# Helix and strand against an Imm26 family immunity protein

A tryptophan sits on a strand of our target, an Imm26 family immunity protein from Shewanella, with a lysine and an arginine close by. A 63-residue minibinder lays its own strand alongside. Every structure and binding verdict here comes from computed models, with nothing measured.

Target sequence: MSKLLNLIEGDIYSIPLFLSTEPDNKSFSRYKFGKEGEKFVFCRVISDLKGSGELIEVFNCISNFDVDIFKVISSPLVFPALAITGDGIYKKRWRRVGGKEDYVYDKVRDSNFNNINLFENNEPVKIWRASHLEQRIIDALASNK

Starting binder: SPLDGLNENPEEVVKHAEKSGAEIIERIPEEKEVIFIAETKEGKVYKFILPKDGSPIDLYLLN

Co-folded model of the target and the binder:
Amino acid sequence: MSKLLNLIEGDIYSIPLFLSTEPDNKSFSRYKFGKEGEKFVFCRVISDLKGSGELIEVFNCISNFDVDIFKVISSPLVFPALAITGDGIYKKRWRRVGGKEDYVYDKVRDSNFNNINLFENNEPVKIWRASHLEQRIIDALASNK
Amino acid sequence: SPLDGLNENPEEVVKHAEKSGAEIIERIPEEKEVIFIAETKEGKVYKFILPKDGSPIDLYLLN
Repeated sequence: MSKLLNLIEGDIYSIPLFLSTEPDNKSFSRYKFGKEGEKFVFCRVISDLKGSGELIEVFNCISNFDVDIFKVISSPLVFPALAITGDGIYKKRWRRVGGKEDYVYDKVRDSNFNNINLFENNEPVKIWRASHLEQRIIDALASNK
Repeated sequence: SPLDGLNENPEEVVKHAEKSGAEIIERIPEEKEVIFIAETKEGKVYKFILPKDGSPIDLYLLN
């Protein structure tokens, strides 16, 4: 079984705000998201970095699991686009909640792609794992209140 | 990608790299991190620094 991801640019994934203390290697494939009180943010896949992970945008849109995709994509970003490992998606911790069936995605028009500077000036690309990114998001949301 | 499925287990890093068609050519364990040098089938050489505490990976393109 291959764990290589074929993520589609424009797809939207849920990111739970209540799992940041769970280890990244834990599988959530049997977990039923959508229980009362569960809150999420959402991200859009904007580029496949081919061997470096995937580039995403995280929207400042806190909701339950059953979210309106248009509300998500109309929200501001929590921070600039960032790279992730595939583990959140592989482990079903981050679930696909929408994509091209819901809206038309144009990478140039719709993303902040021009603000992404990979490998510039010999600087490393930071690649976030699911649990630490979830905590970073929680902390960012808390400071913006 | 050789980073897909990464956690904390160096043996799984090697297994995942092989499945994605990359070769780990160097592994340097340190106290708080493991450093990998990997080459993809396309000839790209990456260095990645994998912290043991789960903090972000630093990825360098070497060529």

Each step edits the parent, meaning the best binder so far.

## Helix 1 and the charged surface

Problem: Is predicted binding diminished in the H16R, E33K, L50E variant?

Solution: No, it is enhanced, and this becomes the parent. On helix 1, H16 only grazed target L4, whereas R16 forms a salt bridge with target E54. On strand 3, L50 rested against target R129, and E50 now pairs with its charge. Position 33 makes no lasting contact. The new charge pairs plausibly help, but the pose also shifts, so no single edit can take the credit.

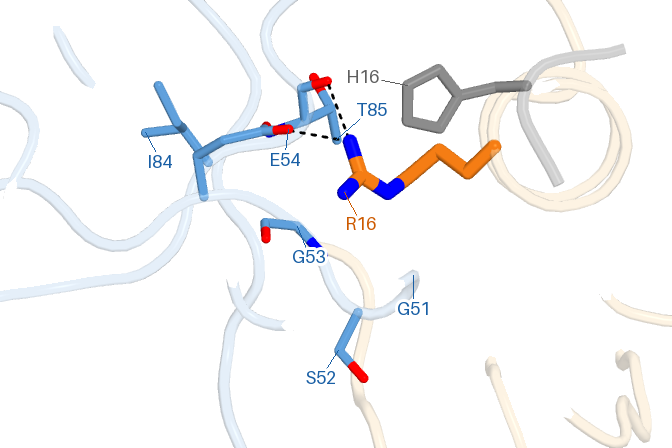
H16R near target G53, E54 and T85, with the old binder laid onto the new pose; the old side chain is gray, the new one orange and the target blue. Throughout, dashed lines are the polar contacts of just the one model drawn; the description keeps to bonds found in a majority of the models.

Problem: Can anyone tell me whether P10E, K15S and P29D together lose or gain predicted affinity?

Solution: They gain it, and all are carried forward. On helix 1, K15 gives up a hydrogen bond to target Y90, and the smaller S15 settles against target S2 and L4. Positions 10 and 29 have no stable contact before or after. Binder E8 also acquires a salt bridge with target K91, so the benefit may be indirect.

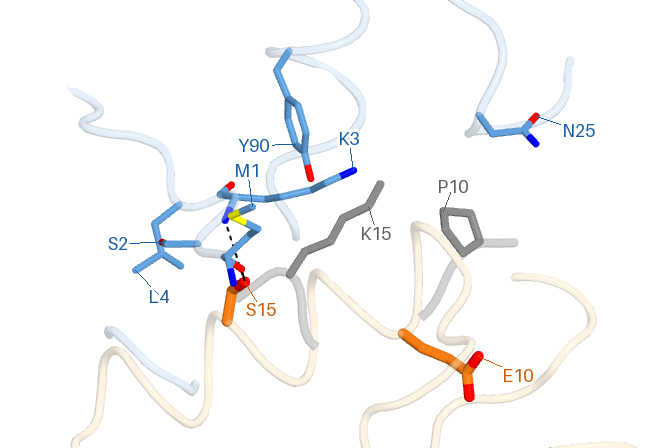
K15S and P10E with target S2, L4 and Y90.

Problem: In the models, is combining R16K, F48M and S55K neutral for binding?

Solution: No, it is detrimental, and the parent stays. K16 keeps the salt bridge to target E54, but trades arginine's hydrogen bond to the target K50 backbone for bonds to I84 and T85. M48 loses a faint contact with target G51, while K55, in a loop, leans on target H132. Preserving the charge at 16 does not protect this combination.

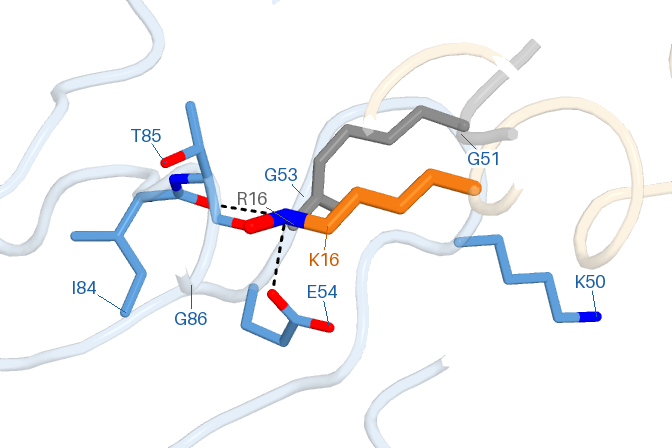
R16K among target K50, E54, I84 and T85.

## Strand 4 and its neighbours

Problem: Which direction does predicted binding move with Y60M?

Solution: Downward, so Y60 stays. Both side chains lie against target P124 from strand 4, and the contacts alone do not explain the drop. A flat aromatic ring often stacks well on proline, and flexible methionine may be a poorer partner.

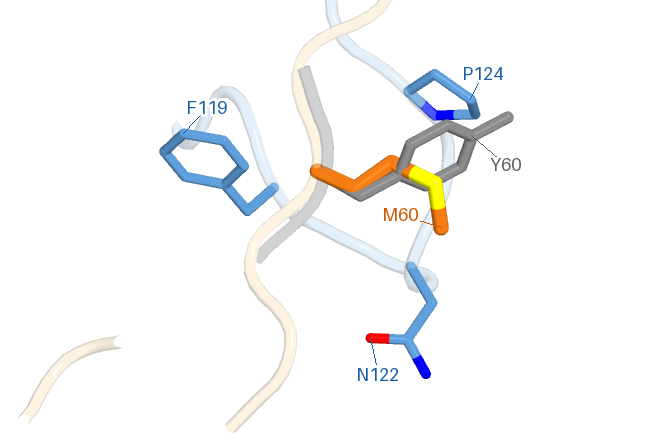
Y60M beside target P124.

Problem: Is the E12L, P56F, I57W variant predicted to bind more strongly than the parent?

Solution: No, far more weakly, and it is discarded. On helix 1, L12 still touches target T85, but cannot replace glutamate's salt bridge to target R129 or its hydrogen bond to the G86 backbone. F56 extends the loop's contact from target W128 to K126. W57 keeps the strand pairing with target I127 and reaches T85. The added bulk may be poor compensation for the lost polar bonds.

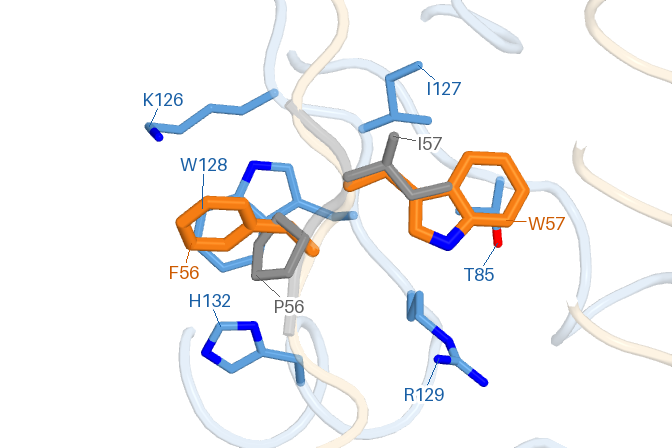
I57W and P56F with target T85, K126, I127 and W128.

Problem: True or false: the S20K, E50G, P56I variant and the parent bind about equally in the models?

Solution: False; the variant fares far worse and is dropped. K20 replaces serine's hydrogen bond to the target G51 backbone with bonds to K50 and S52, and I56 touches target K126 as well as W128. G50, however, forfeits the salt bridge to target R129. That loss, and glycine's flexibility within a strand, are plausible causes.

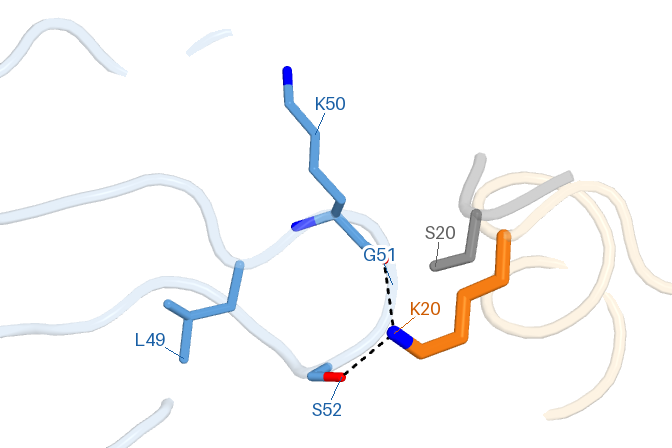
S20K beside target K50, G51 and S52.

## The helix face and the strand edge

Problem: Is predicted binding diminished in the E12R variant?

Solution: Yes, and E12 stays. Glutamate touched target T85, hydrogen-bonded to the G86 backbone and paired with R129. Arginine gives up all of these and rests against target Y90. This isolated edit suggests that the spot favors an acid, which can accept a backbone hydrogen bond and offset the nearby positive charge.

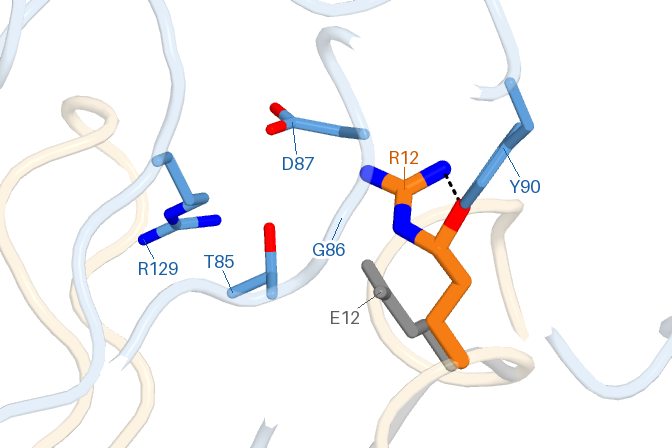
E12R with target T85, G86, Y90 and R129.

Problem: Would someone tell me whether the N9V, L59F, L61Y variant loses or gains predicted affinity?

Solution: It loses a great deal, and the parent stands. V9 remains against target R129, but without N9's backbone hydrogen bond. On strand 4, both leucines touched target F119. F59 keeps its backbone pairing with target V125 yet leaves F119, and Y61 merely brushes target S52. Binder Y46 loses F119 too, so the larger rings may disrupt this hydrophobic cluster.

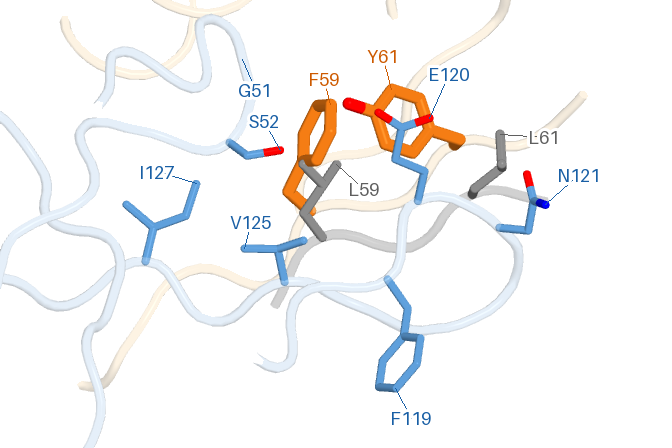
L59F and L61Y around target S52, F119 and V125.

Problem: Is S20Y neutral as far as predicted binding goes?

Solution: No, it is beneficial, and the variant becomes the parent. On helix 1, serine hydrogen-bonded to the target G51 backbone. Tyrosine lies across target K50 and G51 and hydrogen-bonds to S52 and the L49 backbone. Glycine leaves its backbone exposed, which probably suits a flat ring tipped with a hydroxyl.

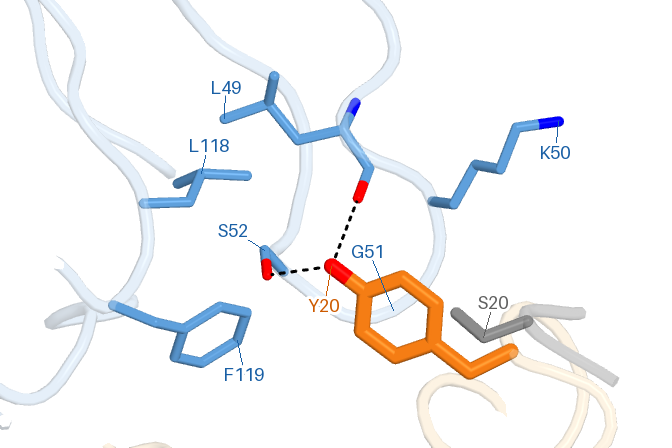
S20Y against target L49, K50, G51 and S52.

Problem: Which way does modelled binding move with E8Y?

Solution: It stays about flat, so E8 is retained. The salt bridge from helix 1 to target K91 disappears, as do binder N9's contacts with target R129. Meanwhile, Y8 and binder L6 make backbone hydrogen bonds with target N25. The gains and losses may roughly cancel.

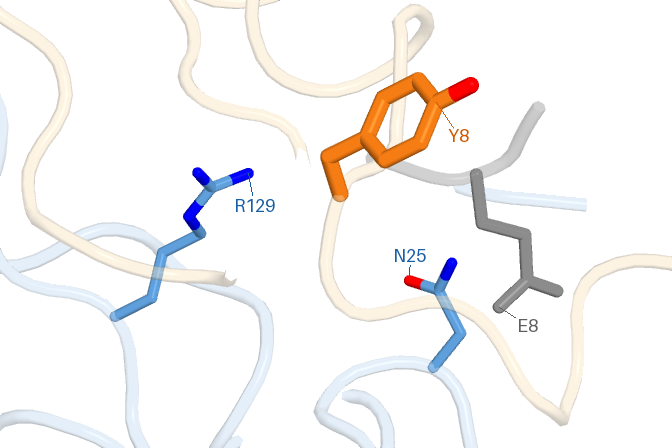
E8Y with target N25 and R129, the old binder laid onto the new pose.

Problem: Is the E8S, K19W, Y60N variant a stronger predicted binder than the parent?

Solution: No, it is weaker and is set aside. S8 loses the pairing with target K91. On helix 1, W19 preserves lysine's contact with target L4 and K50, but cannot form its salt bridges to D48 and E54. N60 still meets target P124, without a ring. Since E8 proved replaceable once, suspicion leans toward positions 19 and 60.

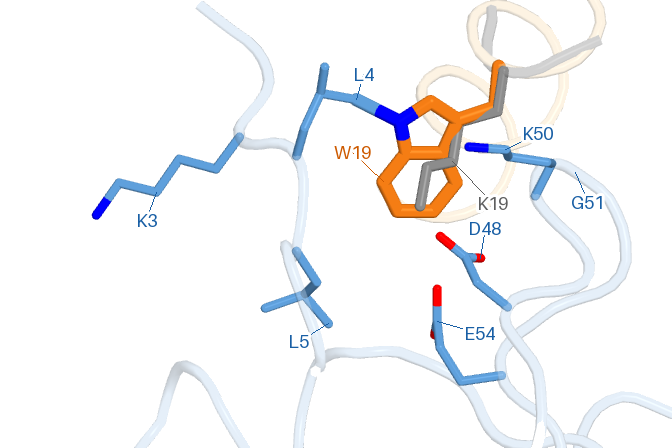
K19W with target L4, D48, K50 and E54.

Problem: The claim is that the N9A, R16D, K19E variant matches the parent in predicted binding. True or false?

Solution: False; it does far worse and is not kept. A9 hardly reaches target R129. D16 abandons the salt bridge to target E54, and E19 puts a negative charge beside that same acid, where lysine had bridged both it and D48. Binder Y20 also loses its hydrogen bonds. Turning attraction into repulsion probably unsettles the helix.

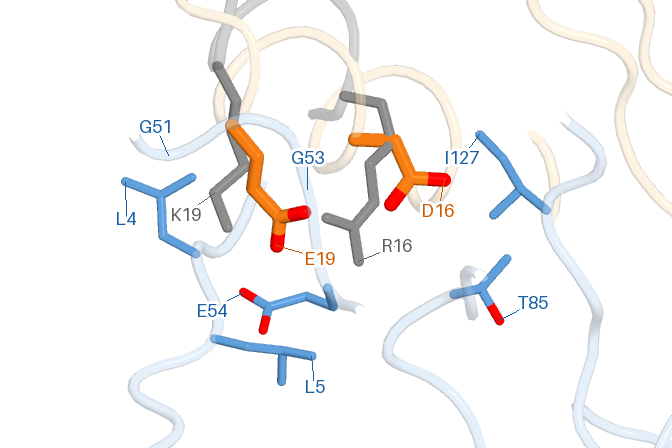
K19E and R16D with target L4, E54 and T85.

## The loop and flanks of the paired strand

Problem: Is predicted binding diminished in the P56A, D58E, L59F variant?

Solution: Yes, greatly, so the parent remains. A56 still touches target W128. E58 keeps aspartate's charge but loses its salt bridge to target K126, a reminder that length matters too. F59 holds on to target F119 this time but loses I127. The strand may need a close fit, though these edits cannot be judged separately.

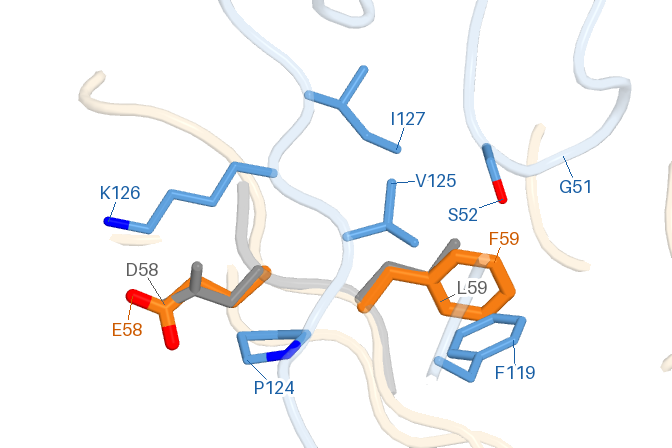
L59F and D58E along target F119, V125, K126 and I127.

Problem: Who can tell me whether E12Y, S55F and I57Y together lose or gain predicted affinity?

Solution: They lose heavily, and none is kept. Y12 escapes glutamate's proximity to the like-charged target D87, but exchanges the hydrogen bond to the G86 backbone for one to T85. F55 rests on target H132, and Y57 adds target T85 while staying paired with I127. Binder K19 loses its bridge to target E54, hinting that the rings displace the helix.

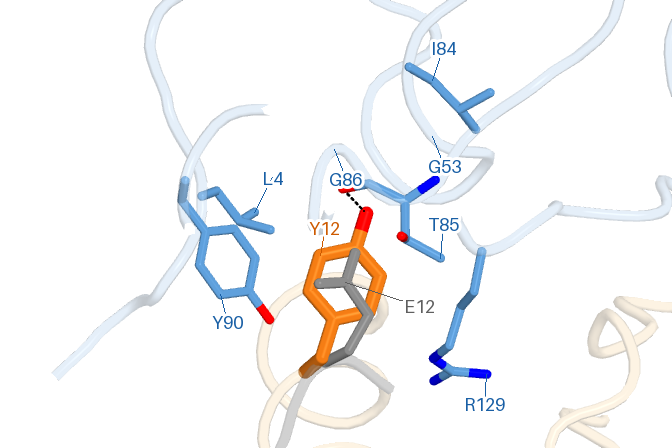
E12Y with target L4, T85 and G86.

Problem: Is the combination of Y46I, P56Y and Y60I neutral for modelled binding?

Solution: No, it is detrimental, and the parent holds. On strand 3, I46 keeps target F119 and adds L118. Y56 touches target K126 as well as W128, but I60 scarcely reaches target P124, where tyrosine sat. Binder R16 and K19 both lose their bridges to target E54. The weakened proline contact fits the earlier result with Y60M.

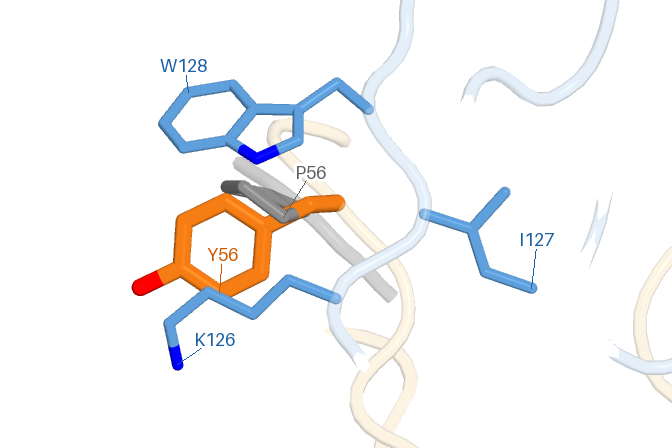
P56Y beside target K126 and W128.

Problem: Which direction does predicted binding move with P56H?

Solution: Nowhere much, so P56 stays. Histidine keeps proline's contact with target W128 and adds a hydrogen bond to K126. Binder E12 gains a salt bridge to target R129, while R16 and K19 lose theirs to E54. Those same bridges vanished in the previous step, so their loss alone is unlikely to explain that decline.

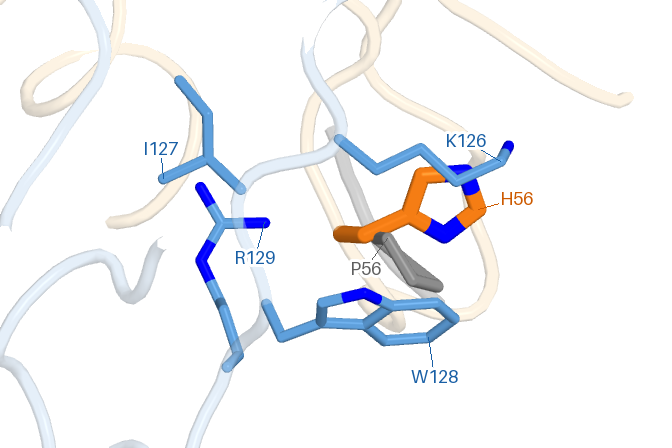
P56H beside target K126 and W128.

## What this target asks of a binder

The best design carries H16R, E33K, L50E, P10E, K15S, P29D and S20Y. It is predicted to bind far better than the start, with a confidently modelled interface.

Final binder: SPLDGLNENEEEVVSRAEKYGAEIIERIDEEKKVIFIAETKEGKVYKFIEPKDGSPIDLYLLN

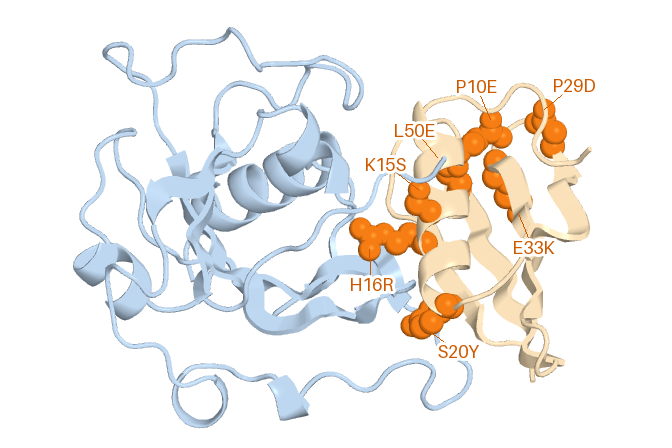
The final complex, target pale blue and binder pale orange, with side chains that differ from the start as orange spheres.

On helix 1, the predictions favor tyrosine at 20 over the target's L49 to S52 stretch, and glutamate at 12 near the target G86 backbone. Evidence from combined edits also points to positive R16 and K19 facing the target's acids, and E50 facing target R129.

On strand 4, they favor I57 and L59 pairing with target I127 and V125, D58 meeting target K126, and Y60 against target P124. Binder Y46, L59 and L61 gather around target F119. Positions 8 and 56 each tolerate an alternative.

The models argue against arginine at 12 and methionine at 60. With less certainty, since these edits came in groups, they also discourage acids at 16 and 19, glycine at 50, and aromatic rings at 57 and 59.